The target was an MPN domain-containing protein from Sphingomonas, with the sequence: MQHQRAELPARITGSAEAESFFTSCFSDCDPTVENLFVAHLDSQARCLHLSRHIGDACSTDFPLRTIVATAASLGTAGLVLAHNHPSGDSRPSLSDFRATKKLCAVAEALDCFVLDHLVFGGGQCSSMRQLGVI

The starting design was an 82-residue minibinder: MKKIEELEEFLEFLKKLDDEEFEEYIEEIFEDVLELAKSINDKEVKRRLIALLWELSSMASEAGDEEIREKFYELLEEVLEK

Co-folded model of the target and the binder:
Amino acid sequence: MQHQRAELPARITGSAEAESFFTSCFSDCDPTVENLFVAHLDSQARCLHLSRHIGDACSTDFPLRTIVATAASLGTAGLVLAHNHPSGDSRPSLSDFRATKKLCAVAEALDCFVLDHLVFGGGQCSSMRQLGVI
Amino acid sequence: MKKIEELEEFLEFLKKLDDEEFEEYIEEIFEDVLELAKSINDKEVKRRLIALLWELSSMASEAGDEEIREKFYELLEEVLEK
Repeated sequence: MQHQRAELPARITGSAEAESFFTSCFSDCDPTVENLFVAHLDSQARCLHLSRHIGDACSTDFPLRTIVATAASLGTAGLVLAHNHPSGDSRPSLSDFRATKKLCAVAEALDCFVLDHLVFGGGQCSSMRQLGVI
Repeated sequence: MKKIEELEEFLEFLKKLDDEEFEEYIEEIFEDVLELAKSINDKEVKRRLIALLWELSSMASEAGDEEIREKFYELLEEVLEK
């Protein structure tokens, strides 16, 4: 978490706001590398913390332990995830789906809800929530 | 009082509408969701209702209806705190 970020400008109350927020995050990233961003939201949908994870973030073992530990520490009410596919394919893979479902199950035990997971590719964005896969 | 399954079906119907048609139904679904939110006693229903509210807030934002988006936001906040 960045020091003294008392106010984050992003209120994330839906997938459109999430897409806008994460588009800004990815604009500074190497598009040939997979990145996973995890936004931790309070009950007012304000971003408390943004984490970035580089590499094979779409595997079934993506940083579940770190996400959960951070959520417990912050009292996170909602999680919004986003990652990119360097291939340009914005469709979630089976691995993406399974990792996200696992996070949903674990987060529920902390009274923390995974609101959405966005997949970016080729200037396009998919929402797992809108697709009905989570 | 409508059950979560009925509201999820209603959402799927709303997704097929244009913005003007969506606006005609939005107050109805808001009142149904509000009523269900007051009676939550099941963790699974809570989870599904949060997902529903996220999608409705997204649709209201896409329709450019700031007032309705704020209503769904306030209700999402209440459900998240329960």

Nothing was measured in a laboratory; every structure and effect came from computational prediction.

The first round combined Lys43Glu and Ala51Val in binder helix 3, where Lys43 grazed target Glu108 and Ala51 rested against target Arg129. Predicted affinity fell sharply, and the starting design remained the parent. The variant could not be placed reliably on the target. Glutamate may have been repelled by Glu108, or valine may have crowded Arg129, but the effects were not separated.

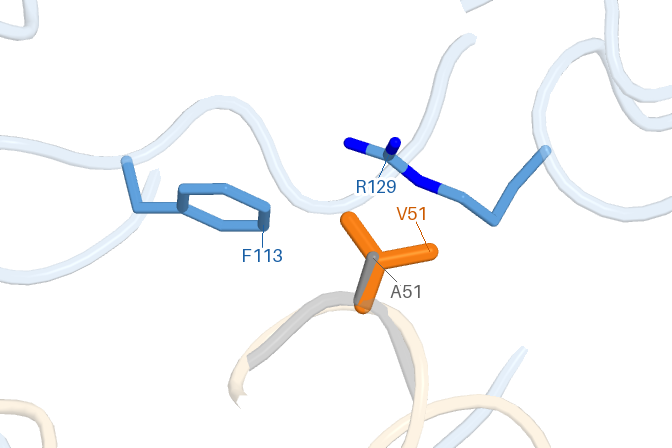
Ala51Val overlaid on the parent's pose near target Phe113 and Arg129, with the old side chain gray, the new one orange and target residues blue. These views use one predicted model apiece and draw its polar contacts as dashes; the discussion ignores those that don't recur across predictions.

Round 2 introduced Tyr25Glu in helix 2, where the tyrosine had no consistent contact with the target. The modelled interaction became stronger, and the variant became the parent. Glu25 also stayed off the target, but binder Ser58 now packed against target Ser15, and binder Glu62 hydrogen-bonded to target Gln130. The benefit was presumably indirect, perhaps a shift in how the helices sat.

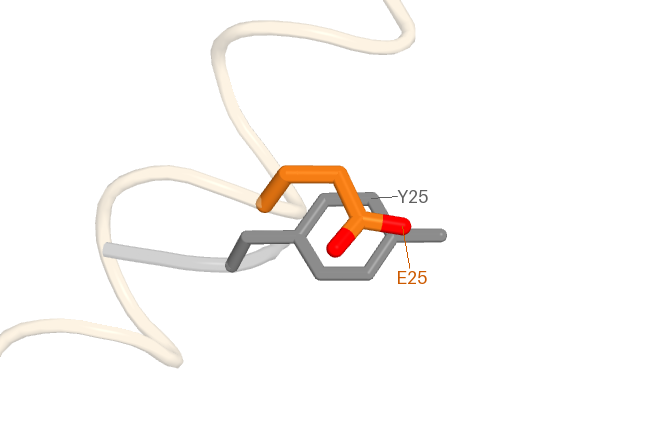
Tyr25Glu, with no target residue near enough to be drawn.

In round 3, Glu70Pro replaced a helix 4 residue that formed a salt bridge with target Arg11. Predicted affinity was essentially unchanged, and the parent was retained. Proline made no lasting target contact, suggesting that this salt bridge contributed little.

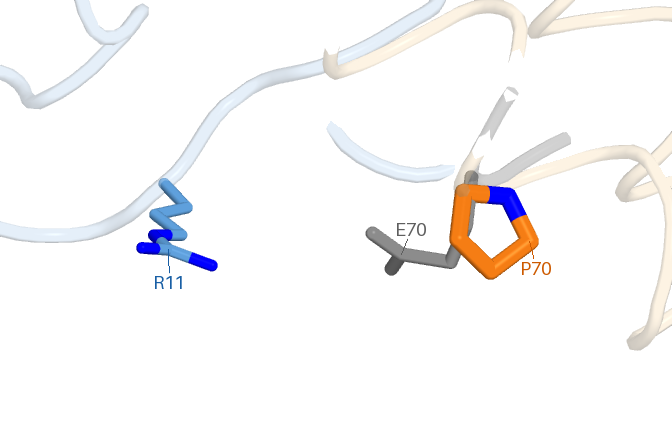
Glu70Pro beside target Arg11.

Round 4 tested Tyr73Glu in helix 4. The tyrosine lay against target Arg11, Thr13 and Ala45, and hydrogen-bonded to Arg11 and the Gln44 backbone. The mutation was expected to enhance affinity and was carried forward. Glu73 still touched Thr13 and formed a salt bridge with Arg11, while binder Glu70 lost its own and binder Leu76 settled against Thr13. A smaller, negative side chain probably complemented the arginine while letting the helix approach the target strand.

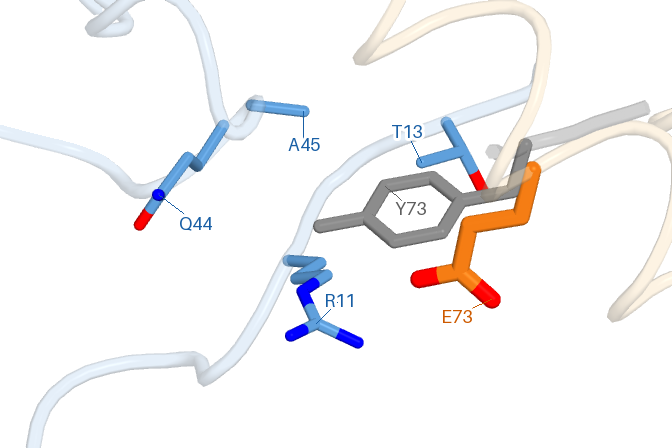
Tyr73Glu among target Arg11, Thr13, Gln44 and Ala45.

One helical turn further along, round 5 made Glu77Tyr, removing a glutamate that paired with target Arg11 and leaned on target Gln44. The modelled interaction weakened, so the parent was kept. Tyr77 touched Gln44 but could not form the salt bridge. Its rigid aromatic ring may have fitted too poorly to replace what glutamate had provided.

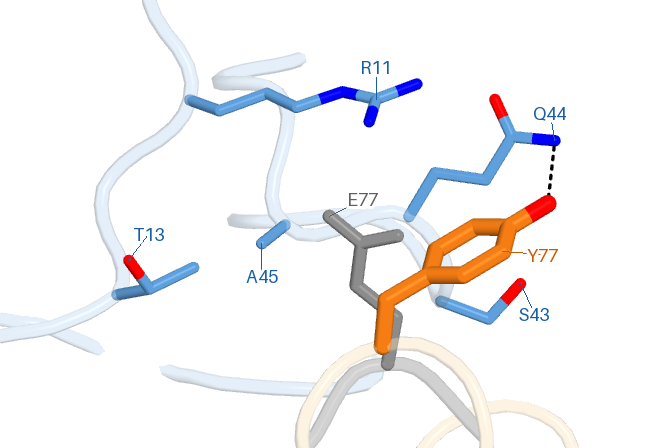
Glu77Tyr with target Arg11, Thr13, Ser43, Gln44 and Ala45.

Round 6 paired Ile50Pro with Glu73Val. Ile50, in helix 3, contacted target Phe113, while Glu73 engaged target Arg11 and Thr13. Predicted affinity was lower, and neither mutation was retained. Pro50 still met Phe113 and Val73 still met Thr13, but the salt bridge from position 73 disappeared and several contacts elsewhere were rearranged. Either the lost charge or distortion of the helix by proline could have been responsible.

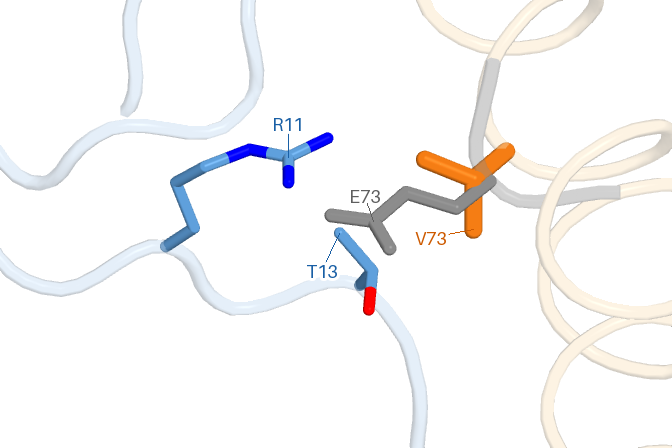
Glu73Val next to target Arg11 and Thr13.

Round 7 made Ile50Phe alone, again changing the residue that rested on target Phe113. This was expected to reduce affinity greatly and was discarded. No dependable binding arrangement emerged. Although both side chains are hydrophobic, the ring was probably too bulky for the space.

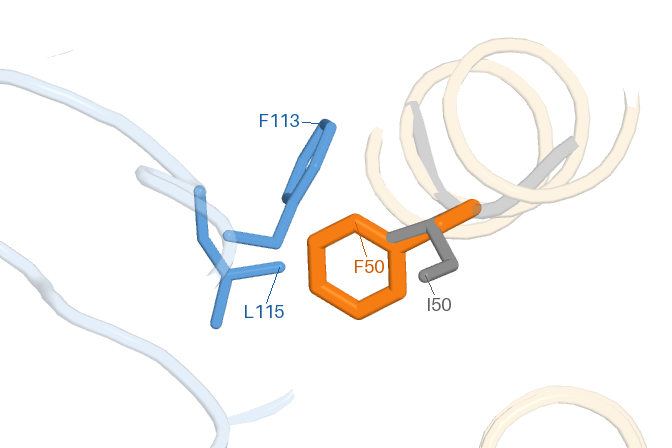
Ile50Phe superimposed on the parent's pose, near target Phe113 and Leu115.

In round 8, Ala51Arg and Glu55Asn changed helix 3 residues that both lay against target Arg129. The modelled interaction became much weaker, leaving the parent in place. Both new side chains still reached Arg129, but Arg51 brought its own positive charge close to it. Repulsion was a plausible cause, although a contribution from Asn55 could not be excluded.

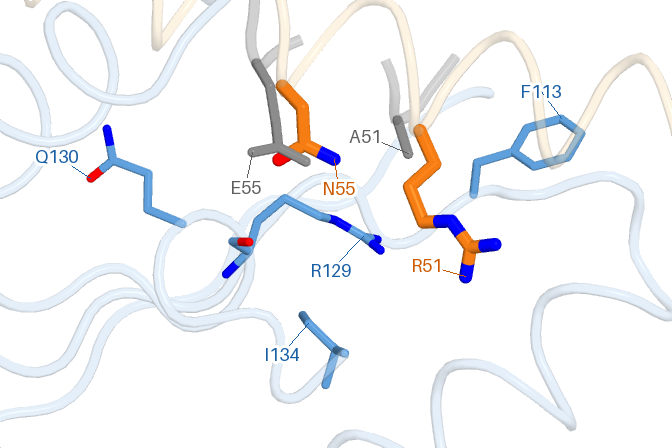
Ala51Arg and Glu55Asn with target Phe113, Arg129, Gln130 and Ile134.

Round 9 combined Glu55Gln with Glu81Ser. Glu55 touched target Arg129, and Glu81, near the end of helix 4, touched target Ser43. Predicted affinity was higher, and both mutations entered the parent. Gln55 remained against Arg129, whereas Ser81 only brushed Ser43. These contacts did not explain the gain, which could not be assigned to either mutation alone.

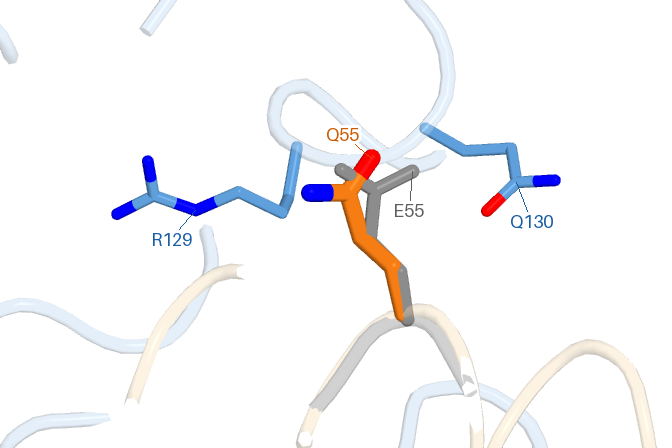
Glu55Gln beside target Arg129 and Gln130.

Round 10 tested Ala51Gly with Leu76Phe. Ala51 sat against target Phe113 and Arg129, and Leu76 against target Thr13. The modelled interaction was about as strong as before, and the parent stood. Gly51 lost contact with the target, while Phe76 kept Thr13 and reached target Ala45 and Leu115. Binder Leu80 gained contact with target Ala45 and Ala77, but binder Ser57 lost its hydrogen bond to the Thr13 backbone. Gains along helix 4 may have offset losses along helix 3.

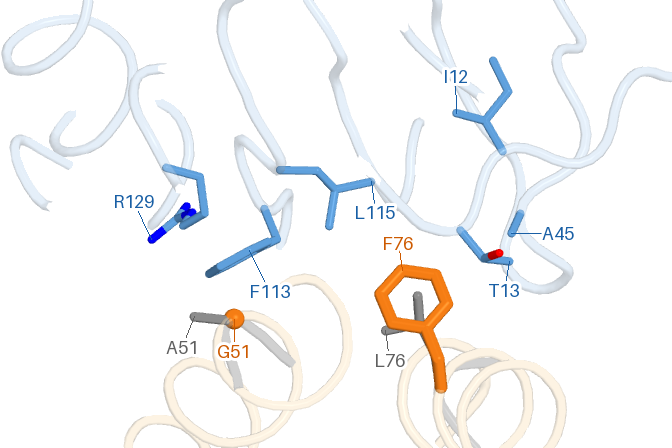
Leu76Phe and Ala51Gly with target Ile12, Thr13, Ala45, Phe113, Leu115 and Arg129.

Round 11 introduced Trp54Leu in helix 3. The tryptophan contacted target Ile12 through Ser15, Ala18, Val80, Leu115, Asp116 and Arg129, and hydrogen-bonded to Asp116. Predicted affinity was far lower, and the mutation was dropped. The variant had no reliably predicted position on the target, probably because leucine could neither fill the space left by the indole ring nor donate its hydrogen bond.

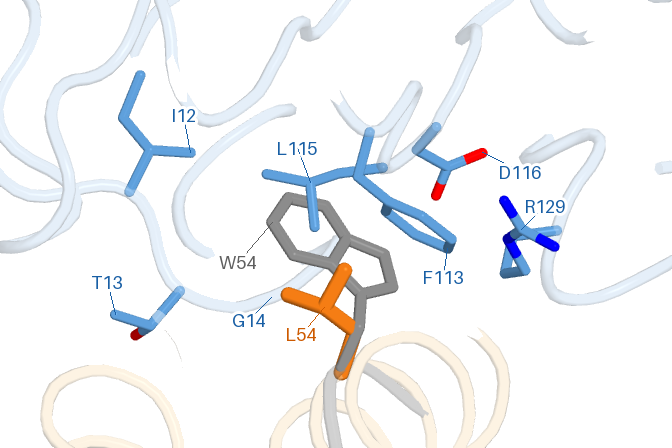
Trp54Leu overlaid on the parent's pose, with target residues including Ile12, Gly14, Leu115 and Asp116.

Round 12 replaced the same tryptophan, with the same contacts, through Trp54Ile. This too was expected to reduce affinity severely, and Trp54 stayed. The complex again could not be modelled with confidence, suggesting that hydrophobicity alone was no substitute for a broad, flat ring with a hydrogen-bond donor.

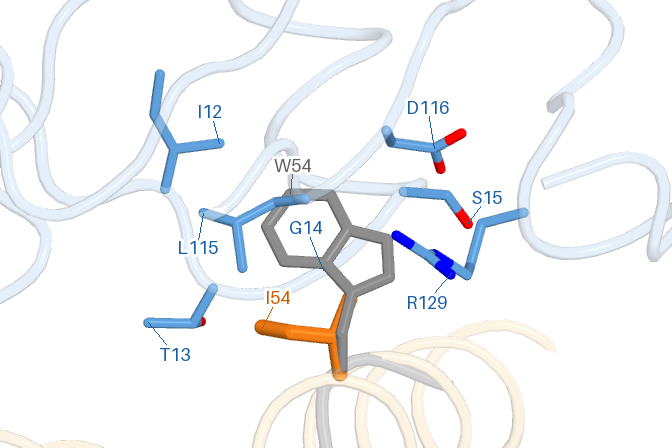
Trp54Ile overlaid on the parent's pose, with target residues including Thr13, Ser15, Leu115 and Asp116.

In round 13, Leu76Asn accompanied Ser81Ala. Leu76 rested on target Thr13, and Ser81 lightly touched target Ser43. The modelled interaction weakened greatly, and the pair was rejected. Ala81 remained a marginal contact, but Asn76 no longer held Thr13, and binder Ser58 lost a hydrogen bond to target Ser15, although binder Leu80 reached target Ala77. Lost nonpolar packing at position 76 seemed the likelier cause, though that mutation was not tested alone.

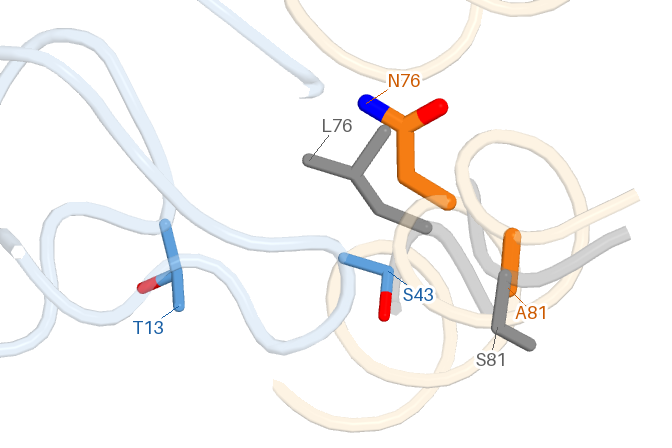
Leu76Asn and Ser81Ala with target Thr13 and Ser43.

Round 14 made Glu77Ile, replacing the glutamate that formed a salt bridge with target Arg11 and touched target Gln44. Predicted affinity rose, and this variant became the parent. Ile77 packed against both residues, and binder Ser81 gained a hydrogen bond to the backbone of target Ser43. Charge was evidently dispensable here: a compact aliphatic group may have fitted the nonpolar stems of Arg11 and Gln44 better than tyrosine had.

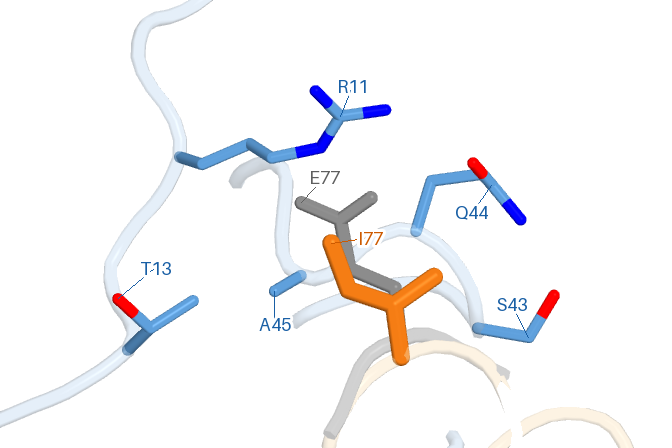
Glu77Ile among target Arg11, Thr13, Ser43, Gln44 and Ala45.

Round 15 tested Arg47Lys in helix 3, where the arginine lay against target Glu108 and Phe113 and formed a salt bridge with Glu108. Little change in affinity was expected, and Arg47 was kept. Lysine preserved the salt bridge and the Phe113 contact, so either long, positive side chain appeared adequate.

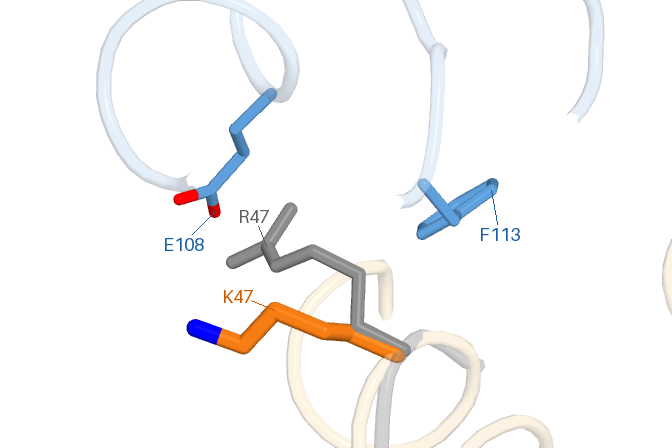
Arg47Lys beside target Glu108 and Phe113.

Round 16 applied Ile50Phe to the updated parent, in which Ile50 still touched target Phe113. The modelled interaction was much weaker, and isoleucine was retained. This time the ring could be placed, against target Phe113 and Leu115. Binder Lys43 gained contacts with target Glu108 as binder Arg47 stopped packing against it, and binder Leu80 reached target Ala45. Despite the added contacts, the larger ring may have forced helix 3 into a less favorable position.

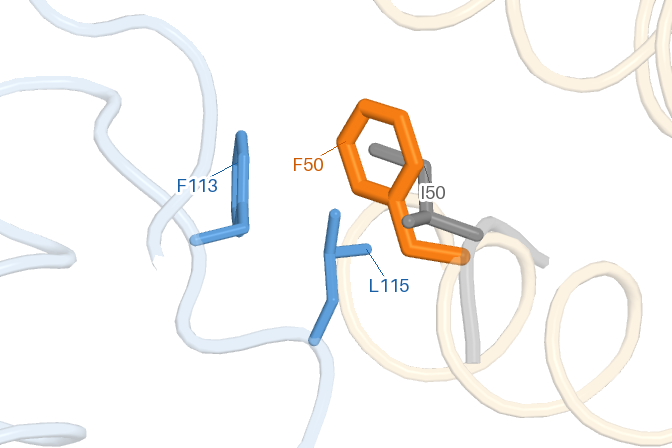
Ile50Phe with target Phe113 and Leu115.

In round 17, Ile50Leu exchanged that same neighbor of target Phe113 for its isomer. Predicted affinity held roughly steady, and the parent was unchanged. Leu50 maintained the contact, while binder Leu80 gained packing against target Ala45 and Ala77 and binder Arg47 lost packing against target Glu108. The site seemed to tolerate different branching in an aliphatic side chain of this size.

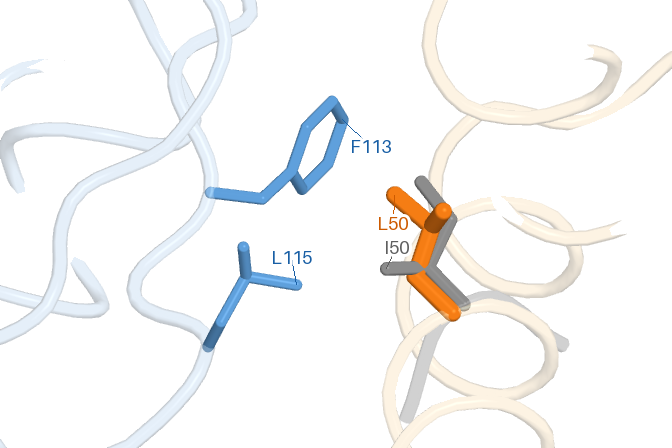
Ile50Leu with target Phe113 and Leu115.

Round 18 introduced Glu62Ala in helix 3, removing a side chain that hydrogen-bonded to target Gln130. The modelled interaction was neither clearly stronger nor weaker, and the mutation was not adopted. Ala62 made no persistent target contact, implying that the hydrogen bond added little, perhaps because water could replace it.

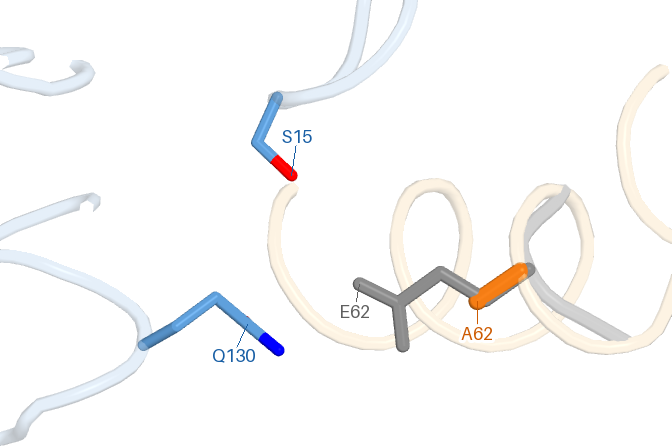
Glu62Ala near target Ser15 and Gln130.

The best design came from round 14 and carried Tyr25Glu, Glu55Gln, Tyr73Glu, Glu77Ile and Glu81Ser. Its interface was confidently modelled, and its predicted affinity was far higher than that of the starting design. Its sequence was: MKKIEELEEFLEFLKKLDDEEFEEEIEEIFEDVLELAKSINDKEVKRRLIALLWQLSSMASEAGDEEIREKFEELLIEVLSK

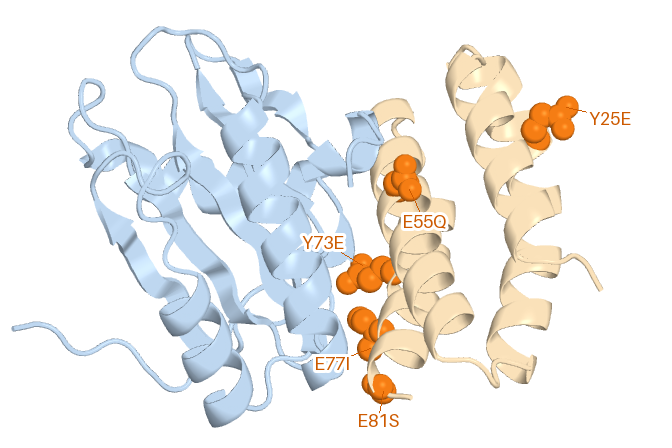
The whole final complex, with the target pale blue, the binder pale orange and side chains differing from the start as orange spheres.

Overall, the predictions favored a binder anchored by tryptophan at position 54, lying along target Ile12 to Gly14 and hydrogen-bonding to target Asp116. On the same helix, they favored isoleucine or leucine at 50 against target Phe113, and accepted arginine or lysine at 47 near target Glu108. Paired mutations suggested a small residue at 51 and glutamine at 55, both facing target Arg129. Binder Ser57 and Ser58 hydrogen-bonded to target Thr13 and Ser15, respectively, but were never varied.

On helix 4, the predictions preferred glutamate at 73 beside target Thr13, although its salt bridge to target Arg11 did not persist in the final model. They also favored isoleucine at 77 against target Arg11 and Gln44 and, less certainly, a hydrophobic residue at 76 and serine at 81. Glutamate at 25 helped from outside the interface, whereas the polar contacts of binder Glu62 and Glu70 appeared dispensable. The changes to avoid, by these predictions, were aliphatic replacements for Trp54, aromatic rings at 50 or 77, and probably bulk or positive charge at 51.